# Designing a minibinder for a phage tail assembly chaperone-like protein

A tryptophan sits in a loop at one end of this binding site, offering both a broad aromatic ring and a hydrogen-bond donor. It belongs to the target, a phage tail assembly chaperone-like domain-containing protein, which here faces an 87-residue minibinder. All structures and outcomes are computed rather than measured, with each effect judged by comparing predicted interfaces.

Target sequence: MFADTTETDEDGNETTTTKSQHEAAYQATLDAATAVTNRATRDTKLAETDWHGMSDVTMSSEMTTYRQALRDLPDHSNWPNLEDADWPTKP

Starting binder: SRAVLFPLPQKKKKGDSSGGPVLALDVDKNDKVLEAFAYNASPEEEKILEEIKKKAKKGMTAEEVEKELKKEFGKDFKIKEKEVDLN

Modelled complex:
Amino acid sequence: MFADTTETDEDGNETTTTKSQHEAAYQATLDAATAVTNRATRDTKLAETDWHGMSDVTMSSEMTTYRQALRDLPDHSNWPNLEDADWPTKP
Amino acid sequence: SRAVLFPLPQKKKKGDSSGGPVLALDVDKNDKVLEAFAYNASPEEEKILEEIKKKAKKGMTAEEVEKELKKEFGKDFKIKEKEVDLN
Repeated sequence: MFADTTETDEDGNETTTTKSQHEAAYQATLDAATAVTNRATRDTKLAETDWHGMSDVTMSSEMTTYRQALRDLPDHSNWPNLEDADWPTKP
Repeated sequence: SRAVLFPLPQKKKKGDSSGGPVLALDVDKNDKVLEAFAYNASPEEEKILEEIKKKAKKGMTAEEVEKELKKEFGKDFKIKEKEVDLN
């Protein structure tokens, strides 16, 4: 459980961090960890389909859309806290 | 990666004891912003922070973000940094 804290610098300036700000900072560390995990998952899904980009293979429009949706996941309004349905479905 | 946290002062002090918003950045080895998240923001603060987040994701450093925050929120805040451990 967090409480308000006050820090004083070398010049005597005081800065107060409230309970709510401590809670937000804790949530930020959780979200940062989730974002790293989500990027790794996205990168794996992109890697699974990299063969479509080889010079002798023509990528379908459906696969192109899927890969772009994966690349765009960090712009999703719920990012990083994505639900299963937020992940695009492989064609 | 490395988290840089900005617990900011309230833009308009109200009777609410929640304090001001927190902006969190996830930065790479070159101090470039990868992610930006805002918490505990009023609607007015959220509009300001959304614009800063958009700029930051286009390749700002954490130092450049701090500069923008000082313009909007004043300089009465202290930066906190934390290494993000995934496992």

In the starting model, binder E35 and F37 meet that tryptophan, W79. The binder's strands also lie along a target helix that includes Q21, D31 and R39, and reach the target's strands near E7 and T15.

All mutations are in the binder. Each variant is built on the working design, the best so far, and compared with it.

## The target helix and its flanking loops

Problem: What happens with Y39M+K80H, in the binder's third and fourth strands?

Solution: The pair is predicted to be very harmful. Binder Y39 lies against target A24, Q27, A28 and D31 and hydrogen-bonds to D31, while binder K80 only grazes target T17. The variant cannot be placed reliably. Methionine lacks both the ring and the hydroxyl of tyrosine, a plausible cause, though K80H may contribute.

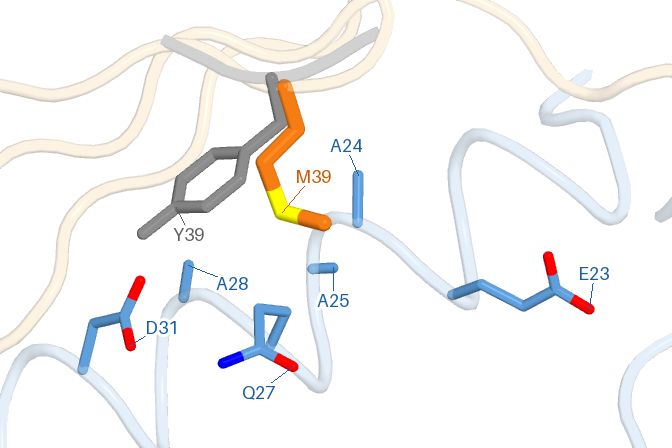
Y39M is overlaid near target A24, Q27, A28 and D31, with the old side chain gray, the new one orange and target residues blue. The close-ups each come from a single predicted structure, whose polar contacts are dashed; the text follows the consensus of the predictions, so the two can differ.

Problem: How does E35I+F77A, in the same strands, fare?

Solution: It is predicted to be severely harmful. Binder E35 forms a salt bridge with target R39, hydrogen-bonds to W79 and touches A35, whereas binder F77 merely brushes target T15. The variant has no dependable binding position. Isoleucine can make neither polar interaction, and removing the phenylalanine ring might also disturb the binder's fold.

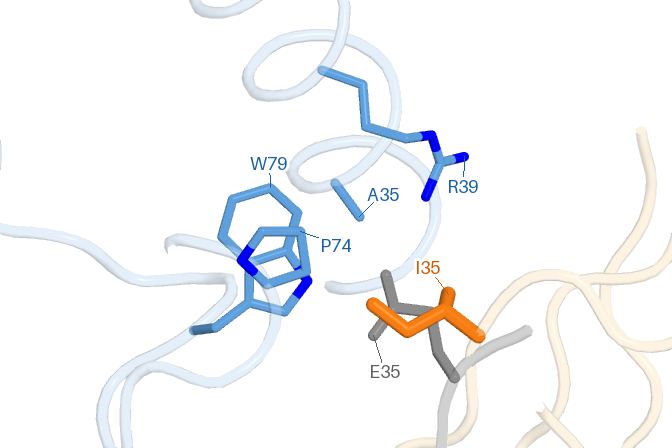
E35I is shown with target A35, R39, P74 and W79.

Problem: What about L8N+G19L, in the first strand and a loop?

Solution: This variant is predicted to be very harmful. Binder L8 makes a backbone hydrogen bond with target Q21, and binder G19 lightly touches target T18. After mutation, the arrangement of the complex is uncertain. Either substitution could alter the local backbone, especially as glycine adopts shapes that leucine resists.

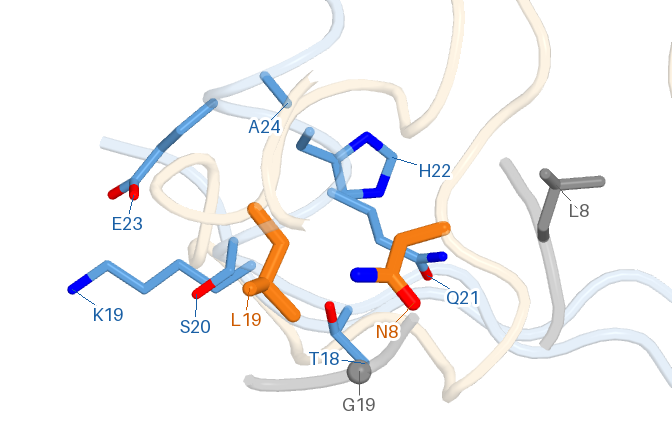
L8N+G19L is overlaid near target T18, S20 and Q21.

Problem: Does Y39H+F77I, in the third and fourth strands, make a difference?

Solution: It is predicted to be harmless, leaving the design about level, and is not kept. The binder adopts a different pose. Its H39 rests against target A33 and T34, away from the tyrosine's patch, and its I77 has no lasting contact. This therefore does not show that histidine can do tyrosine's job in the original pose.

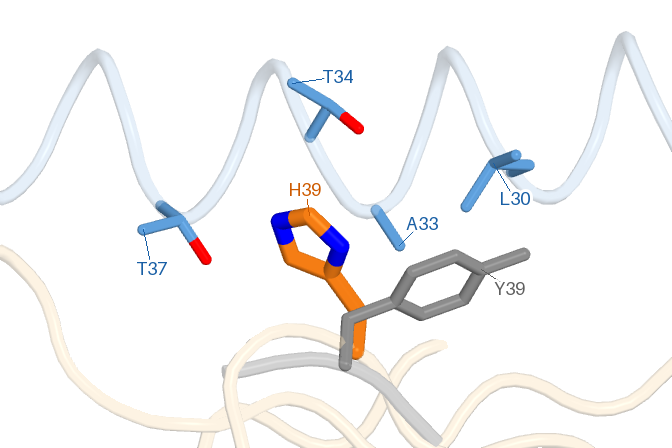
Y39H is overlaid near target L30, A33, T34 and T37.

Problem: What follows from F37L+Y39M, both in the third strand?

Solution: The mutations are predicted to be strongly harmful. Binder F37 normally leans on target W79 and P80, while binder Y39 covers the helix. With both rings gone, no convincing placement emerges. Both variants containing Y39M fare badly, which casts suspicion on it without isolating it.

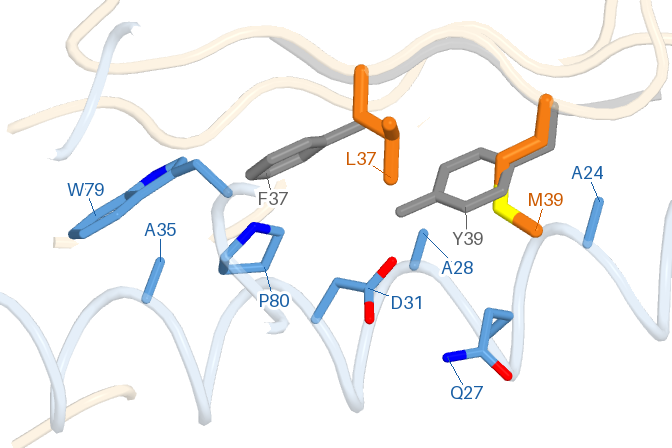
F37L+Y39M is overlaid near target Q27, D31, W79 and P80.

## The target strands, Q21 and R39

Problem: What is the effect of P9I+N30D, in the first strand and a loop?

Solution: The pair is predicted to be very helpful and enters the working design. Binder P9 has no lasting target contact, but I9 nestles against target T15 and T17. Binder position 30 makes no regular contact before or after. Isoleucine favors strands and can meet threonine methyl groups, making P9I the likelier contributor, though it is not tested alone.

Other contacts rearrange. Binder L5 gains target A25, binder D26 gains target A32, and binder L86 moves from target V36 to A32. Binder V84 leaves target A32 and A33.

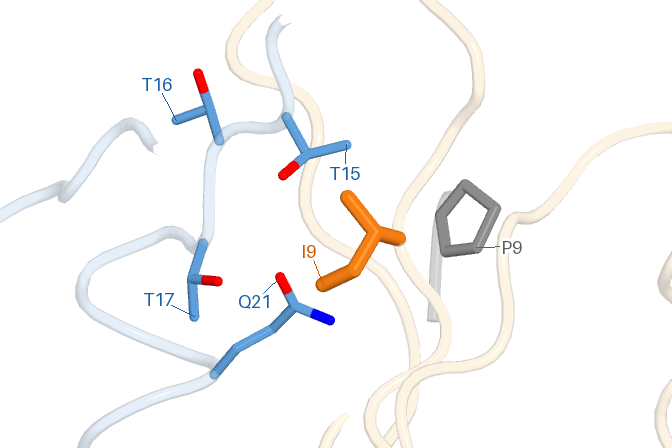
P9I is shown with target T15, T16, T17 and Q21.

Problem: How does the design respond to G20Y+V22N, in a loop and the second strand?

Solution: The change is predicted to be very harmful. Binder G20 makes a backbone hydrogen bond with target Q21, and binder V22 sits against target Q21 and A24. The variant finds no trustworthy pose. Tyrosine may crowd the loop, and polar asparagine may suit the valine's snug position poorly.

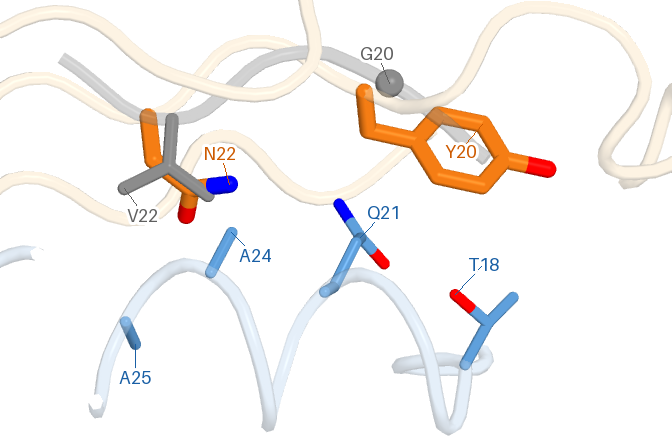
G20Y+V22N is shown with target T18, Q21, A24 and A25.

Problem: What does E35K do alone in the third strand?

Solution: It is predicted to be severely harmful. Binder E35 pairs with target R39 and accepts a hydrogen bond from target W79, while the lysine variant cannot be positioned with confidence. A positive charge facing arginine probably replaces attraction with repulsion. Here the effect can be assigned to a single position.

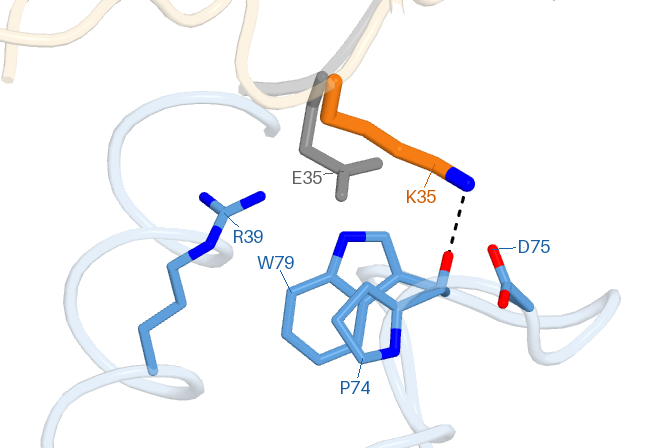
E35K is shown with target R39, P74, D75 and W79.

Problem: Where does L8T+K78H, in the first and fourth strands, leave the design?

Solution: It is predicted to be very harmful. Binder T8 only skims target Q21, losing leucine's backbone hydrogen bond. Binder K78 by now just grazes target D9 and T15, and H78 grazes only T15. Binder L5, I9 and D26 also lose target A25, T17 and A32, respectively. A side chain may thus influence a backbone bond by setting how a strand lies, although these mutations are not separated.

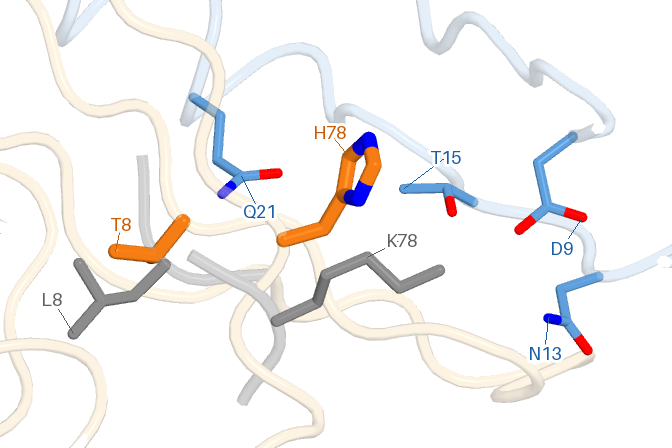
L8T+K78H is shown with target D9, N13, T15 and Q21.

## The binder helix and the edges of the site

Problem: What comes of K58N, in the binder's helix?

Solution: K58N is predicted to be helpful and is carried forward. Neither lysine nor asparagine keeps contact with the target, so the contacts do not explain the gain.

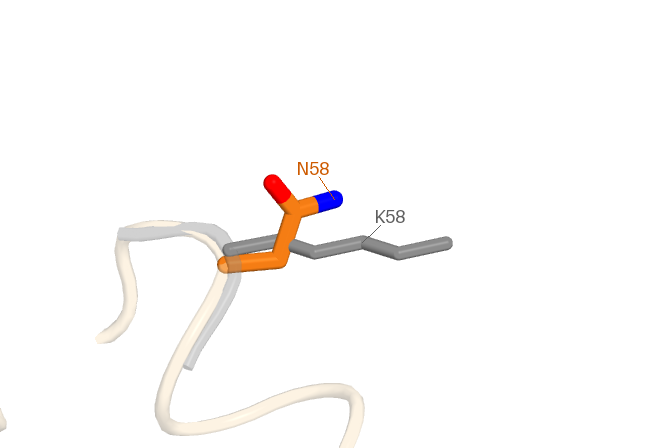
K58N is shown with no target residue near enough to draw.

Problem: How does L8E+E35K, in the first and third strands, turn out?

Solution: The combination is predicted to be strongly harmful. It alters binder L8, backbone-bonded to target Q21, and binder E35, partnered with target R39 and W79, and no reliable complex results. Since E35K is very harmful alone, this says little about L8E except that it offers no rescue.

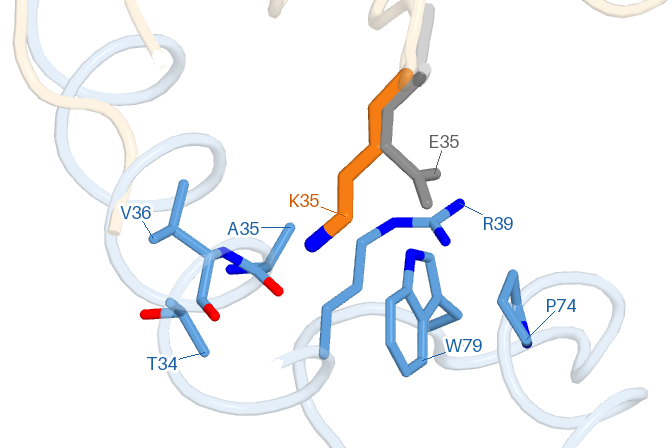
E35K is overlaid near target A35, V36, R39 and W79.

Problem: What happens with S1F+P21A, at the binder's amino terminus and in a loop?

Solution: This pair is predicted to be harmful. Binder F1 touches target V36, as serine does. Binder A21 gains a backbone hydrogen bond to target Q21, which proline only brushes, and binder N40 gains a bond to the backbone of target S20. However, binder S18 and G20 lose their backbone bonds to target T18 and Q21, and binder I9 loses target T17. Proline may hold the loop in a shape worth more than the new bonds.

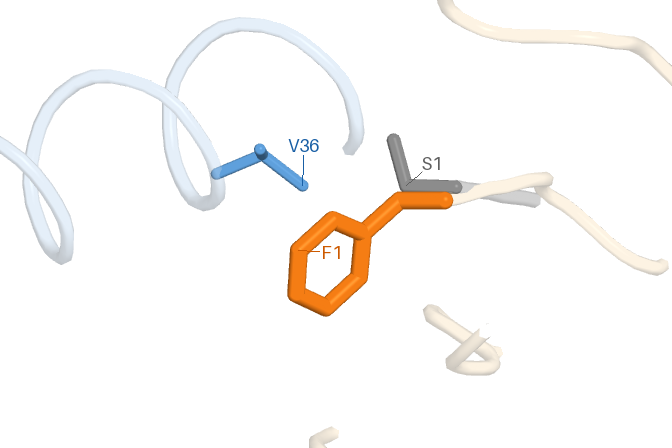
S1F is shown with target V36.

## Along the helix toward target W79

Problem: What is the effect of F37M, in the third strand?

Solution: The mutation is predicted to be harmless but brings no clear gain, so the working design retains F37. Methionine preserves the contact with target P80. Binder L5 gains target A28, while binder E35 loses its hydrogen bond to target W79. A flexible hydrophobic side chain apparently can replace this ring, and that hydrogen bond may be dispensable.

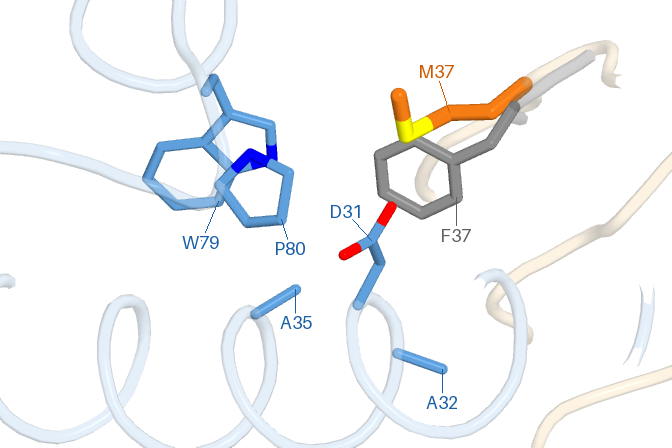
F37M is shown with target A35, W79 and P80.

Problem: How does D26N+L34F, in the second and third strands, fare?

Solution: It is predicted to be helpful, and both mutations are kept. Binder N26 retains the contact with target A32 and adds a hydrogen bond to its backbone, plausibly because an amide can donate where aspartate cannot. Binder F34 lies against target R39, which leucine scarcely reaches, and aromatic rings often suit arginine's flat, charged end. Binder F37 also regains target W79. Either mutation, or both, could supply the benefit.

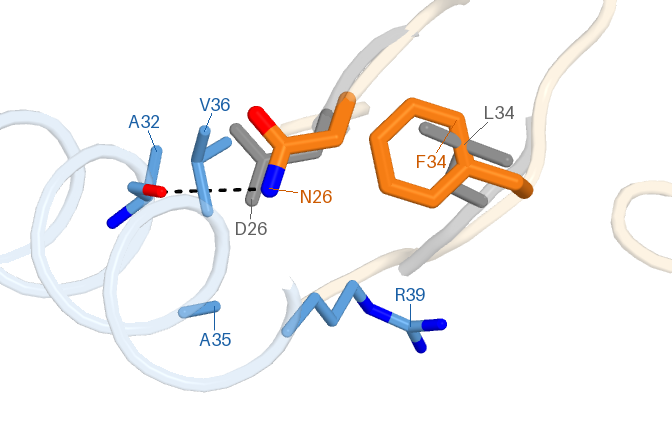
D26N+L34F is shown with target A32, A35, V36 and R39.

Problem: What about L5I+Y39W, in the first and third strands?

Solution: These mutations are predicted to be very harmful. The binder takes a different pose, with its position 5 moving from target A25 to A33 and V36. Binder W39 leaves the tyrosine's patch for target Y26, T29, L30 and A33, hydrogen-bonding to Y26. The larger ring or altered branching may fit the original site poorly, and the new contacts evidently do not compensate.

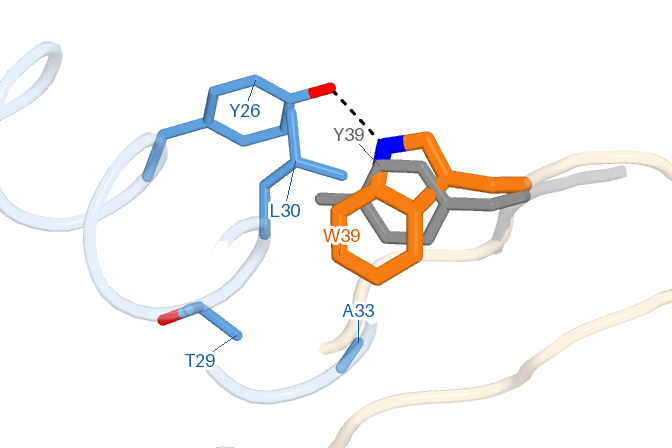
Y39W is overlaid near target Y26, T29, L30 and A33.

Problem: What does E35S do in the third strand?

Solution: It is predicted to be very harmful. The pose shifts, and binder S35 only grazes target E7, with glutamate's links to target R39 and W79 gone. Binder S1, I9 and F37 lose target V36, T17 and A35, respectively. Isoleucine, lysine and serine all lack the negative charge, suggesting that the salt bridge helps hold the binder in register.

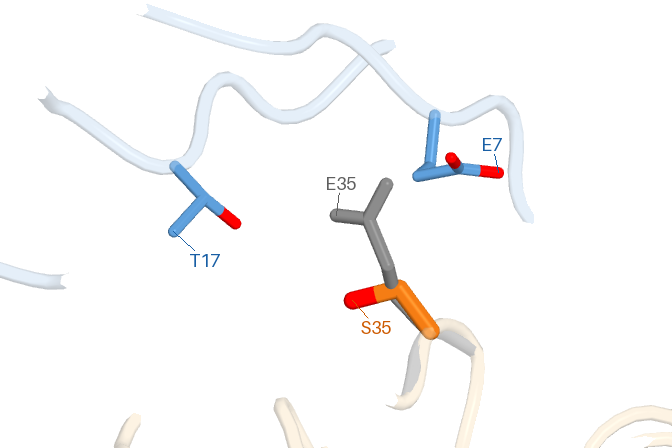
E35S is overlaid near target E7 and T17.

## The whole interface

The best design overall carries P9I+D26N+N30D+L34F+K58N and is predicted to be far better than the start, with a confidently modelled interface.

Final binder: SRAVLFPLIQKKKKGDSSGGPVLALNVDKDDKVFEAFAYNASPEEEKILEEIKKKAKNGMTAEEVEKELKKEFGKDFKIKEKEVDLN

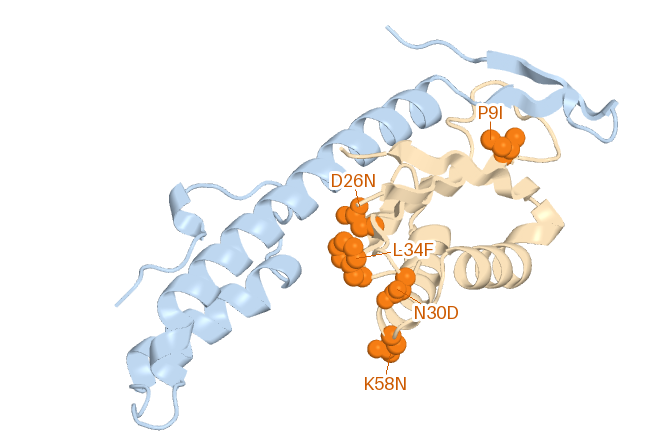
The final complex shows the target in pale blue and the binder in pale orange, with side chains that differ from the start as orange spheres.

The predictions most clearly favor glutamate at binder position 35, facing target R39 and W79. Beside it, they favor a sizeable hydrophobic residue at 37, phenylalanine or methionine, against target P80. Tyrosine at binder 39 appears to suit the alanine-rich helix and target D31, since every variant replacing it loses or changes the pose, though always alongside another mutation.

From paired mutations, the predictions also favor isoleucine at binder 9 against target T15 and T17, a hydrogen-bond donor at binder 26 for the backbone of target A32, and an aromatic ring at binder 34 beside target R39. Binder N58 is favored for reasons the interface does not reveal.

Around target T18 and Q21, the predictions favor keeping binder L8 and the stretch from S18 to V22 intact. They argue against adding bulk at that loop's glycines, removing the acid at binder 35, or trading the established backbone hydrogen bonds for new contacts.